# Reading an antibody interface with a Pectobacterium cell wall-binding protein

The target is a cell wall-binding protein from Pectobacterium: MKKHSLLAIIISSSFFLAGCSDEPSEKDIYNAFNDAIEDSRNASGLTGYNPEFLNNMLKSIKKINCSEQQGKNYKCNIEIVIENKKVEREVNLTKTDKGWRIPDRIF

The starting antibody Fv, numbered sequentially along each chain, is: VH: QVQLVQSGAEVKKPGASVKVSCKASGYTGRLDYIHWVRQAPGQGLEWMGRIIPDVDLSKYAPRLQDRVTMTRDTSTSTVYMELSSLRSEDTAVYYCARLDGFITDYWGQGTTVTVSS VL: DVVMTQSPLSLPVTLGQPASISCKSSQSLVDDKGYTYLNWFQQRPGQSPRRLIYEASKRASGVPDRFSGSGSGTDFTLKISRVEAEDVGVYYCMQEFKSPFTFGQGTRLEIK

This is the structural model for those sequences.
């Protein structure tokens, strides 16, 4: 069980893009979310996640920062908008041969 | 395995409020929905609304939105549905359900609420 | 609100015979990626509902293959190829395309 926390830490800004070619981009995070949604649809459908909700959430994703954990694993703080409410979330991303993936269940 | 356990049956008078609890494992998915669906005796199913417990965000059926409130207590993995200004037509079995895109759906056992003078 | 209309509302069937239930929505349930947000639920007497079909035609886990769903857009059908005694109950279609989510009126299947 992982706790959601208002302690979404804004990691201090010394993290420059110049050293970040290996971390997930905002587009990589978007694609990982989109893939997680499609995987959920294929497995058992998405109850309560109508297309307007899903599309608006995806379009709203903004990368705040990422920090390397181990090797191909990153912990990223993002901002998303859920039904007009801005929410900061922490997500884990893992680099695979098919691109960046979110290993945890989102839905 | 997810299991949803609801609070016991309630008998209420018109004008009162009722608060039904639903203890759910499975908030681990972050954006899971818990839905509330009710069924009056001999009638069909009515969707009342849903809550995303992780972000405390609810959406209600417009017919009920002025009388229904859904809340959660993350420390006990419990969601609540409160219906105010009860009328006899609110007599129903109230179900909570996890109907998201996980492996399978889970339904609570139902809570009978009887509203009578 | 999206109105879901089922027919028939009462369906007496002889054991071993097929059954068919229609559901029509007041608007399309298909998104721009081609997914159809139409579900079928079964409620046996005295039980909570359970999902039979999602995305119009996909069987939920543990649902016998005698149940099948079809249709697209606004017209949907649930079929039971050979009705068994345990199939007695009420069947509901439900849309999850737009909030509020809405059910059909229900079709009561009985053995005659």
């Amino acid at each position: 069980m992982k706790k959601h926390s208002l302690l979404a830490i804004i990691i201090s800004s010394s993290f420059f893009l110049a050293g970040c070619s290996d971390e997930p981009s905002e587009k990589d995070i978007y694609n990982a979310f989109n893939d997680a949604i499609e995987d959920s649809r294929n497995a058992s459908g998405l109850t309560g996640y109508n297309p307007e909700f899903l599309n608006n959430m995806l379009k709203s994703i903004k990368k705040i920062n990422c920090s390397e954990q181990q090797g191909k694993n990153y912990k990223c703080n993002i901002e998303i908008v859920i039904e007009n409410k801005k929410v900061e979330r922490e997500v884990n991303l893992t680099k695979t041969d098919k691109g960046w993936r979110i290993p945890d269940r989102i839905f | 395995q997810v299991q949803l356990v609801q609070s016991g049956a309630e008998v209420k008078k018109p004008g009162a409020s009722v608060k039904v609890s639903c203890k759910a494992s499975g908030y681990t998915g972050r954006l899971d929905y818990i839905h509330w669906v009710r069924q009056a005796p001999g009638q069909g199913l009515e969707w009342m609304g849903r809550i995303i417990p992780d972000v405390d965000l609810s959406k209600y059926a417009p017919r009920l939105q002025d009388r229904v409130t859904m809340t959660r207590d993350t420390s006990t993995s419990t969601v609540y549905m409160e219906l105010s200004s009860l009328r006899s037509e609110d007599t129903a079995v109230y179900y909570c359900a996890r109907l998201d895109g996980f492996i399978t759906d889970y339904w609570g056992q139902g809570t009978t609420v009887t509203v009578s003078s | 609100d999206v109105v879901m209309t089922q027919s028939p509302l009462s369906l007496p069937v002889t054991l071993g015979q097929p059954a068919s239930i229609s559901c029509k929505s007041s608007q399309s349930l298909v998104d721009d990626k081609g997914y159809t947000y139409l579900n079928w639920f079964q409620q046996r007497p005295g039980q909570s509902p359970r999902r039979l079909i999602y995305e119009a035609s996909k069987r939920a886990s543990g649902v016998p293959d005698r149940f099948s769903g079809s249709g697209s857009g606004t017209d949907f059908t649930l079929k039971i190829s050979r009705v068994e005694a345990e199939d007695v109950g009420v069947y509901y279609c439900m849309q999850e395309f737009k909030s509020p989510f809405t059910f059909g009126q229900g079709t009561r299947l009985e053995i005659k």

All structures and outcomes here come from computed predictions, not from measurements.

## The CDR3 loops

Heavy Leu99, in CDR-H3, hydrogen-bonds through its backbone to target Thr47. Suppose we claim that heavy Leu99Asp is predicted to bind better than the starting design. Do you agree?

Result: Disagree; it is predicted to bind worse, and the starting design stays. No reliable pose emerges, so we can only infer that a charge suits this spot less than a hydrophobic side chain.

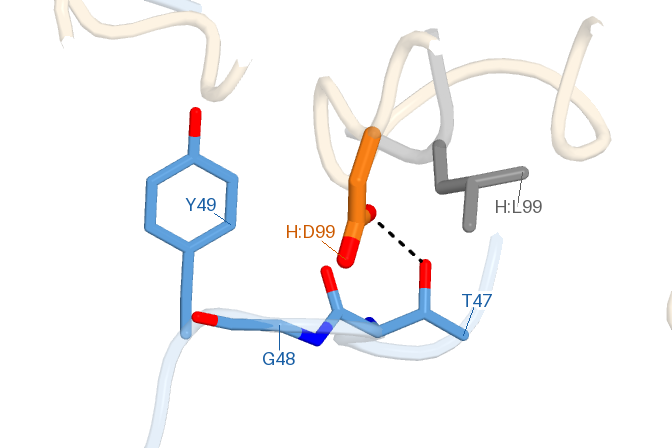
Heavy Leu99Asp, with the old side chain in gray, the new one in orange, and target Thr47, Gly48 and Tyr49 in blue. Here and below, any dashes link polar atoms that lie close in one sampled model; the text goes by what most predictions agree on, which may be fewer bonds.

Light Phe101, in CDR-L3, rests against target Gly48. Does light Phe101Ser disrupt association with the target?

Result: No, predicted association is about the same, and the starting design stays. Serine makes no lasting contact, which suggests that the ring contributes little in this design.

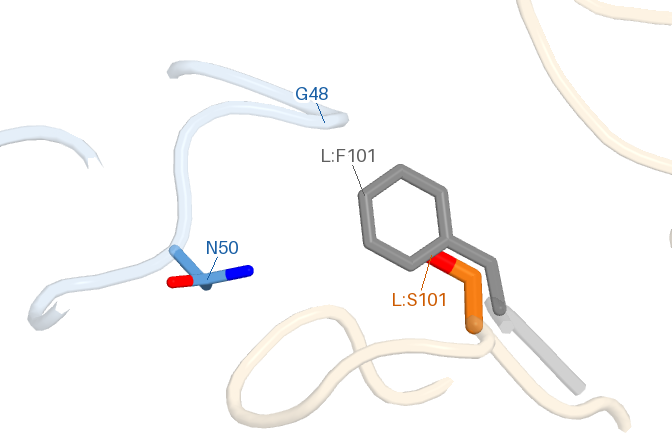
Light Phe101Ser beside target Gly48 and Asn50.

Heavy Asp100 in CDR-H3 touches target Tyr49. In CDR-L3, light Glu96 meets target Thr47 and hydrogen-bonds to the Gly48 backbone, while light Phe97 lies against target Pro51. Can you order heavy Asp100Ile/light Glu96Thr/light Phe97Leu without expecting to lose binding?

Result: Yes, binding is predicted to improve, and this becomes the best design so far. Ile100 keeps the Tyr49 contact and bonds backbone to backbone with target Thr47. Thr96 also bonds to the Thr47 backbone, and Leu97 stays on Pro51. Elsewhere, heavy Arg30 gains a backbone bond to target Ile106, while light Asp31 loses its salt bridge to target Arg41. Removing acids beside an uncharged target loop may help, but this variant cannot separate the mutations' effects.

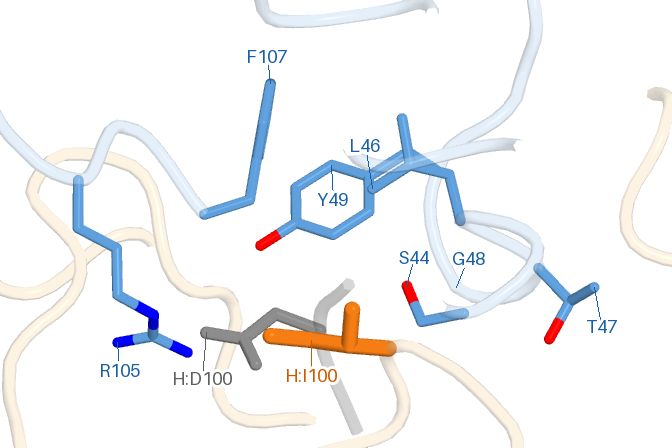
Heavy Asp100Ile with target residues including Thr47, Gly48 and Tyr49.

## The heavy-chain loops

Heavy Gly29, in CDR-H1, only grazes target Arg105, Ile106 and Phe107. Is heavy Gly29Leu predicted to improve on the best design so far?

Result: No, it is a large predicted step backward, and glycine stays. The variant cannot be placed reliably on the target. Leucine may be too bulky, or the loop may need a backbone shape that glycine adopts more easily.

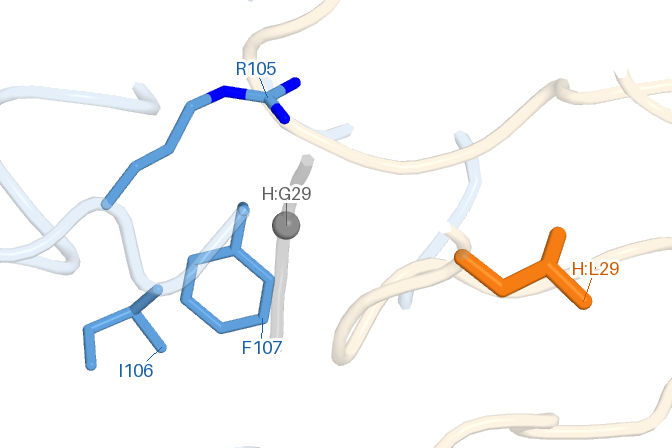
Heavy Gly29Leu, laid onto the earlier design's pose, near target Arg105, Ile106 and Phe107.

Heavy Gly101, in CDR-H3, lightly brushes target Ser44 and Thr47. How would heavy Gly101Thr change the interaction?

Result: It is predicted to weaken it greatly, and is set aside. With no trustworthy pose, the cause is uncertain. Threonine branches right next to the backbone, and that particular shape may fit this loop poorly.

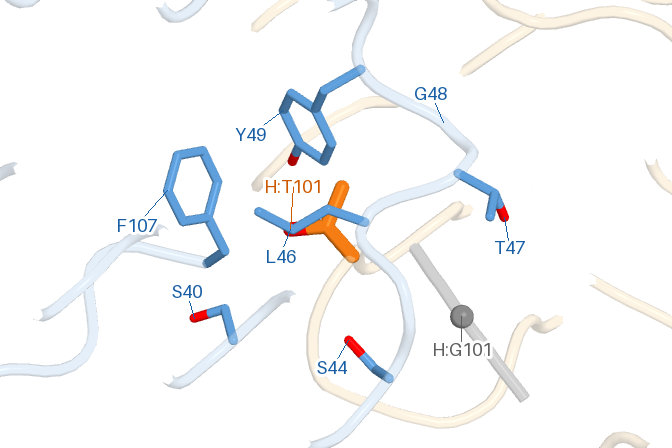
Heavy Gly101Thr, laid onto the earlier design's pose, with target residues including Ser44 and Thr47.

Heavy Leu57, in CDR-H2, sits against target Ile82 and Lys85. Does heavy Leu57Val improve recognition of the target?

Result: Yes, predicted recognition improves, and the mutation is carried forward. Valine touches target Glu83 and Lys85. Heavy Tyr33 gains a hydrogen bond to Glu83, and heavy Arg50 gains bonds to target Asn50 and the Gly48 backbone, though heavy His35 loses its bond to Gly48. The shorter side chain may let its neighbours settle more favorably.

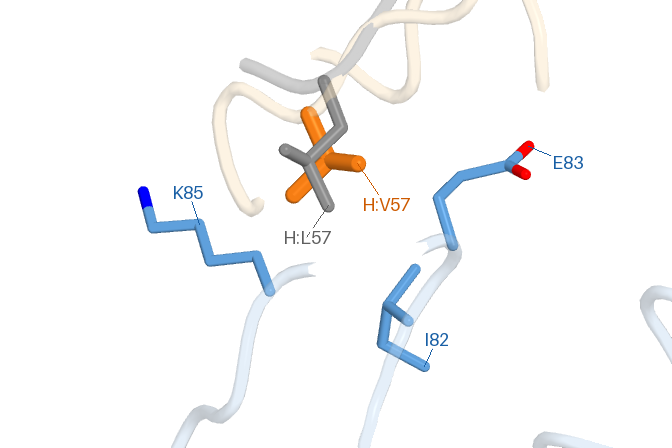
Heavy Leu57Val beside target Ile82, Glu83 and Lys85.

## CDR-L3 and its neighbours

Light Leu97, in CDR-L3, contacts target Pro51. The claim is that light Leu97Phe, which restores the starting residue, is predicted to bind better than the best design so far. Agree or disagree?

Result: Agree, it is predicted to bind better, and phenylalanine is kept. It also contacts Pro51, and an aromatic face probably covers the proline ring better than leucine does. This suggests that the earlier triple mutation owes its gain to one or both of its other changes.

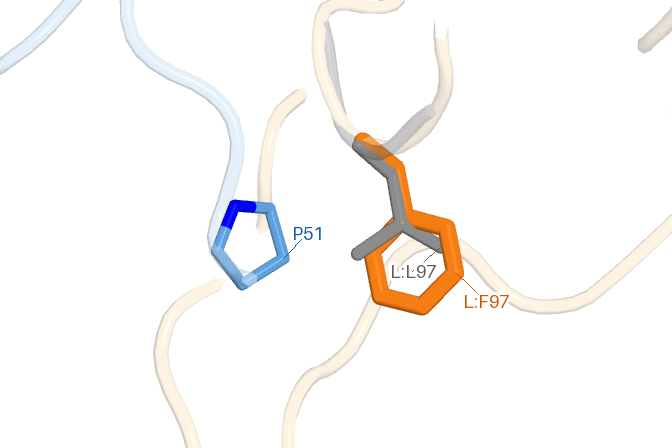
Light Leu97Phe beside target Pro51.

Light Phe97 now lies on target Pro51, and tyrosine would add a hydroxyl to its ring. Does light Phe97Tyr disrupt association?

Result: Yes, predicted association is weaker, so phenylalanine stays. Tyrosine still meets Pro51. Light Thr96 gains contact with target Thr47, and heavy Leu99 loses contact with target Gly48, but these small shifts do not clearly explain the drop.

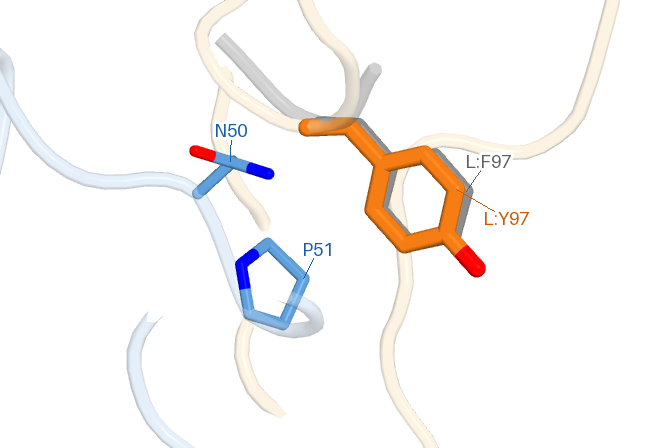
Light Phe97Tyr beside target Asn50 and Pro51.

Heavy Arg50 in CDR-H2 forms a salt bridge with target Glu83 and hydrogen-bonds to target Gly48 and Asn50, both of which light Phe101 also touches. Heavy Ile100 lies along target Gly45, Leu46, Thr47 and Tyr49. Can you order heavy Arg50Tyr/heavy Ile100Asn/light Phe101Tyr without expecting to lose binding?

Result: No, predicted binding drops, and none of these is kept. Light Tyr101 adds hydrogen bonds to Gly48 and Asn50, but heavy Tyr50 offers Glu83 only a hydrogen bond, and heavy Asn100 touches only Tyr49. The lost charge pairing and hydrophobic packing may together outweigh the new bonds.

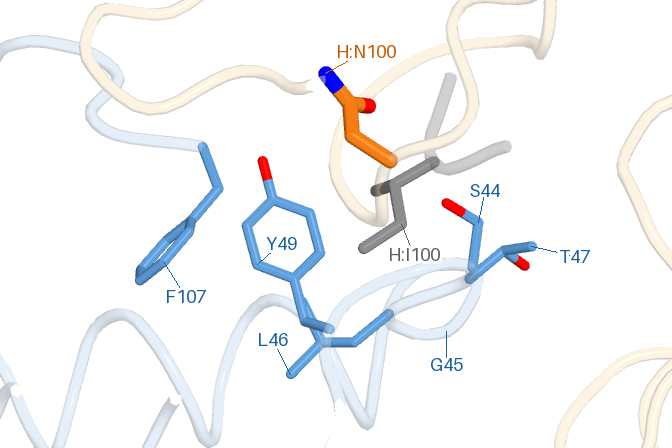
Heavy Ile100Asn with target residues including Gly45, Leu46, Thr47 and Tyr49.

## CDR-H1 and the surrounding loops

Heavy Tyr27, in CDR-H1, leans on target Arg105 and hydrogen-bonds to its backbone. Would you expect heavy Tyr27Phe to improve on the best design so far?

Result: No, the two are predicted to be roughly equal, and tyrosine stays. Phenylalanine lacks the hydroxyl and holds no stable contact with the target, so this link to Arg105 appears dispensable.

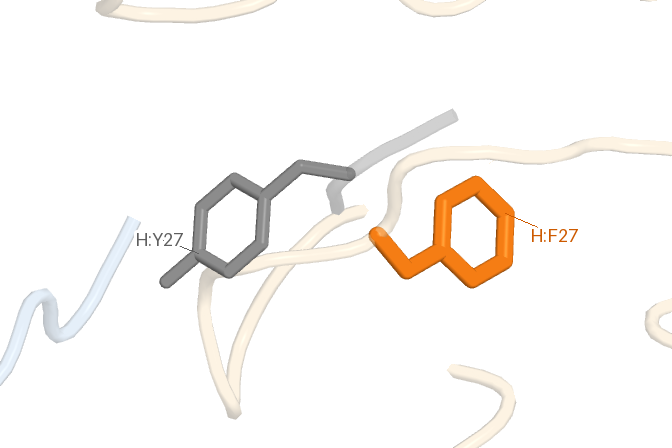
Heavy Tyr27Phe, with the old binder laid onto the new pose and no target residue close enough to draw.

Heavy Asp32 in CDR-H1 scarcely reaches target Tyr49 and Ile106. Heavy Val55 in CDR-H2 touches target Arg89 and makes a backbone hydrogen bond to target Lys85, while light Phe97 covers target Pro51. How would heavy Asp32Ile/heavy Val55Asp/light Phe97Ile change the interaction?

Result: It is predicted to weaken it greatly, and the variant is dropped. Ile32 reaches target Phe107, Asp55 touches target Val87 and forms a salt bridge with Arg89, and Ile97 stays on Pro51. However, heavy Arg30 loses its backbone bond to target Ile106. A disturbed CDR-H1 and the missing aromatic ring are plausible costs, though no single mutation can be blamed.

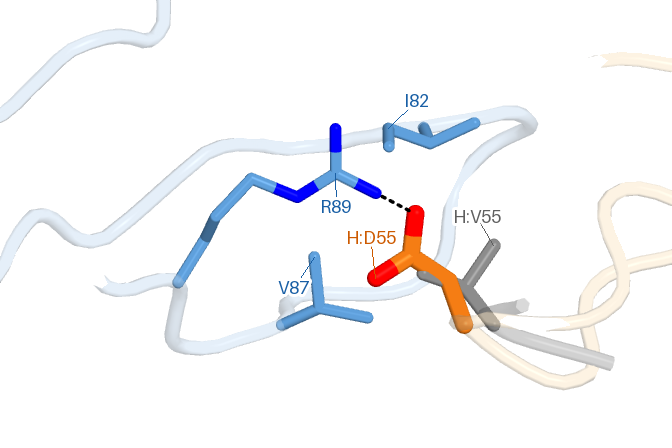
Heavy Val55Asp beside target Ile82, Val87 and Arg89.

Heavy Leu31 in CDR-H1 nestles among target Met57, Ile82 and Ile106, with backbone bonds to target Tyr49 and Ile106. Heavy Arg98 in CDR-H3 sits near the like charge of target Arg105. Light Tyr37 in CDR-L1 hydrogen-bonds to target Arg41 and touches target Asn50 and Pro51. Does heavy Leu31Ile/heavy Arg98Glu/light Tyr37Ala improve recognition?

Result: No, predicted recognition becomes far worse, and the best design so far stands. Glu98 forms a salt bridge with Arg105, but Ile31 and Ala37 both lose steady contact, and heavy Arg30 no longer bonds to Ile106. The new charge pair apparently cannot repay so much lost packing and hydrogen bonding.

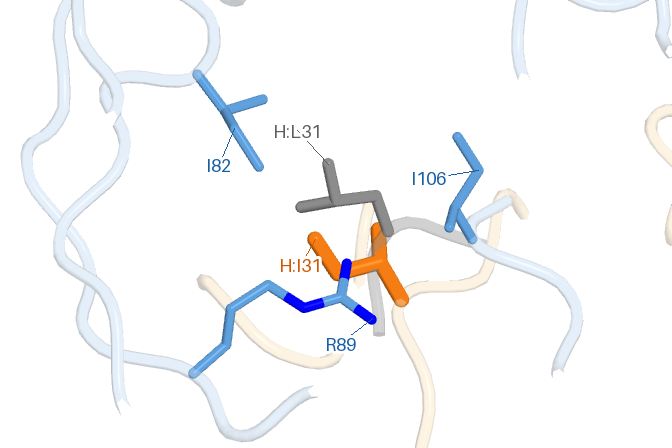
Heavy Leu31Ile, with the old binder laid onto the new pose, near target Ile82, Arg89 and Ile106.

## The target's Gly48 loop and nearby strands

Heavy Leu99, in CDR-H3, now rests on target Thr47 and Gly48. Suppose we claim that heavy Leu99Ala is predicted to bind better than the best design so far. Do you agree?

Result: Disagree; it is predicted to bind far worse, so leucine stays. Alanine reaches only Thr47, and heavy CDR-H1 loses contacts with target Met57, Arg105 and Ile106. Together with the aspartate variant, this suggests that leucine's hydrophobic bulk supports the interface beyond its own contacts.

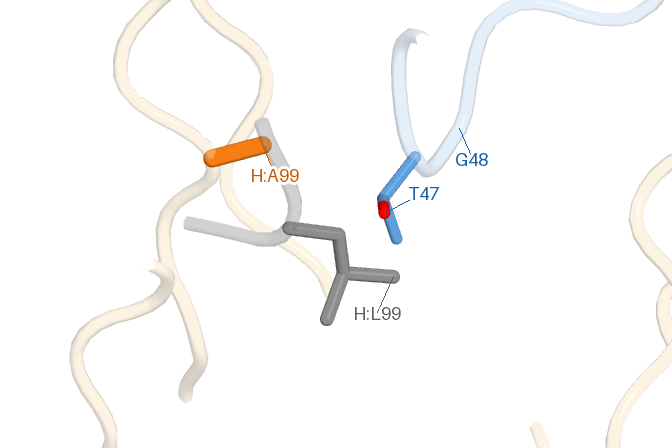
Heavy Leu99Ala beside target Thr47 and Gly48.

Heavy Asp54, in CDR-H2, holds target Arg89 through a salt bridge and a backbone hydrogen bond. Does heavy Asp54Glu disrupt association?

Result: Yes, predicted association weakens, and aspartate stays. Glutamate keeps both interactions, but neighbouring heavy Val55 loses its backbone bond to target Lys85. The longer side chain may preserve the charge pair at the cost of shifting the loop.

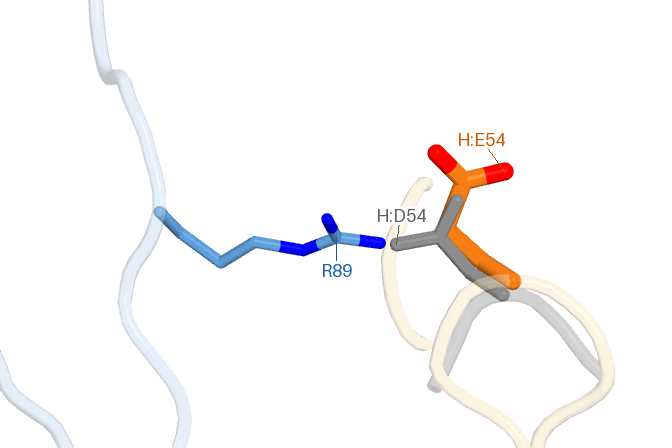
Heavy Asp54Glu beside target Arg89.

Heavy Tyr33, in CDR-H1, contacts target Tyr49, Phe53 and Glu83. It hydrogen-bonds to Glu83 and, through its backbone, to Tyr49. Can you order heavy Tyr33Gly without expecting to lose binding?

Result: Yes, binding is predicted to improve, and this becomes the best design so far. Glycine keeps only the backbone bond, and heavy Arg50 loses its bond to target Asn50, although heavy Arg98 no longer sits close to target Arg105. The contacts do not readily explain the gain; the ring may have crowded the interface.

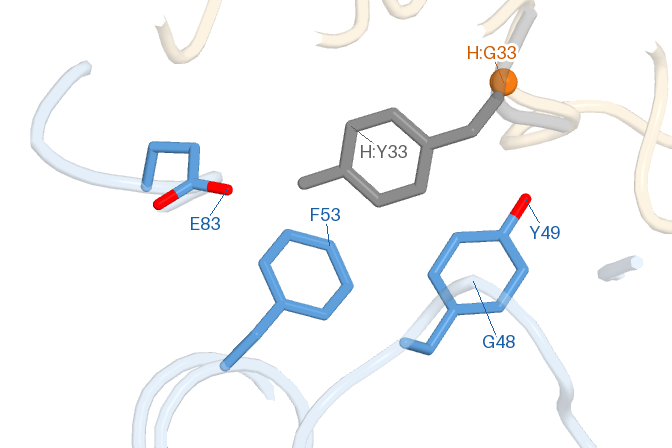
Heavy Tyr33Gly beside target Gly48, Tyr49, Phe53 and Glu83.

Heavy Gly33 bonds through its backbone to target Tyr49, heavy Gly101 just skims target Ser44, and light Phe97 lies on target Pro51. Is heavy Gly33Ala/heavy Gly101Asp/light Phe97Tyr predicted to be an improvement?

Result: No, it is predicted to be roughly equal and is not adopted. Ala33 keeps the backbone bond and adds contact with Tyr49, while Tyr97 remains on Pro51. Asp101 makes a backbone bond to Ser44 and a salt bridge with target Arg105. These gains may offset the cost of tyrosine seen earlier. Heavy position 101 can evidently accept a side chain, at least in this combination.

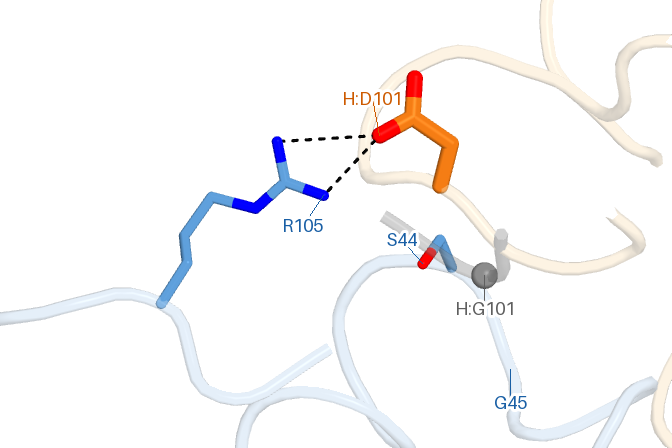
Heavy Gly101Asp beside target Ser44, Gly45 and Arg105.

In CDR-H2, heavy Arg50 pairs with target Glu83 and bonds to the target Gly48 backbone, while heavy Asp56 hardly meets target Lys85. Light Asp31 in CDR-L1 touches target Pro51. How would heavy Arg50Lys/heavy Asp56Glu/light Asp31Gln change the interaction?

Result: It is predicted to weaken it, and the variant is not kept. Glu56 and Gln31 make much the same contacts as before. Lys50 keeps the salt bridge but loses the Gly48 bond. Arginine's broad guanidinium group may be better at reaching both partners, though this variant does not isolate it.

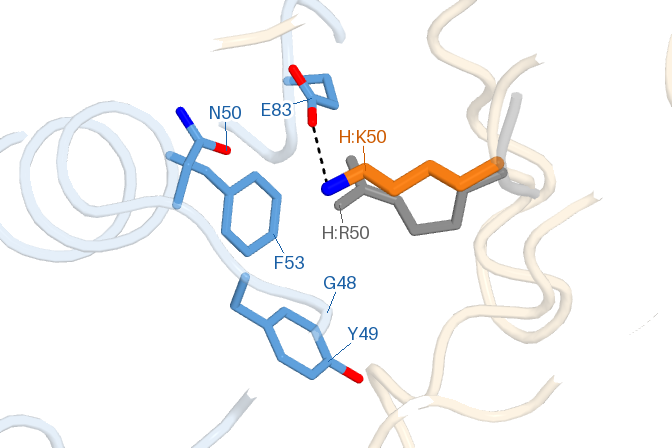
Heavy Arg50Lys with target residues including Gly48, Asn50 and Glu83.

## What this target wants from a binder

The best design overall carries heavy Tyr33Gly/heavy Leu57Val/heavy Asp100Ile/light Glu96Thr and is predicted to bind far better than the start. Its sequence is: VH: QVQLVQSGAEVKKPGASVKVSCKASGYTGRLDGIHWVRQAPGQGLEWMGRIIPDVDVSKYAPRLQDRVTMTRDTSTSTVYMELSSLRSEDTAVYYCARLIGFITDYWGQGTTVTVSS VL: DVVMTQSPLSLPVTLGQPASISCKSSQSLVDDKGYTYLNWFQQRPGQSPRRLIYEASKRASGVPDRFSGSGSGTDFTLKISRVEAEDVGVYYCMQTFKSPFTFGQGTRLEIK

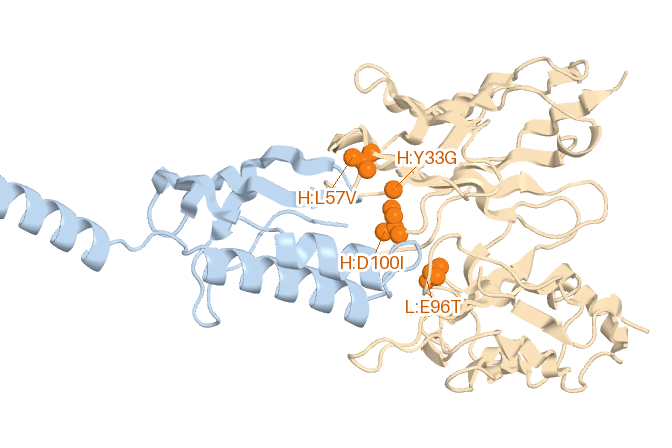
The whole final complex, with the target in pale blue, the binder in pale orange, and side chains that differ from the start as orange spheres.

Along the target loop from Ser44 to Tyr49, the predictions favor hydrophobic bulk at heavy Leu99 and, judged as a pair, heavy Ile100 and light Thr96 in place of acids. Target Pro51 is best matched by phenylalanine at light 97. Smaller residues are favored elsewhere: glycine at heavy 29 and 33, and valine at heavy 57.

On the target's strands, the predictions favor the short acid of heavy Asp54 against target Arg89. They also support heavy Arg50 against target Glu83, hydrophobic heavy Leu31 among target Met57, Ile82 and Ile106, and light Tyr37 between target Arg41 and Pro51, though that evidence comes only from combined mutations.

The predictions argue against alanine or aspartate at heavy 99, leucine at heavy 29, threonine at heavy 101 and glutamate at heavy 54. They also discourage adding a salt bridge at the expense of packing and backbone hydrogen bonds, such as the one joining heavy Arg30 to target Ile106.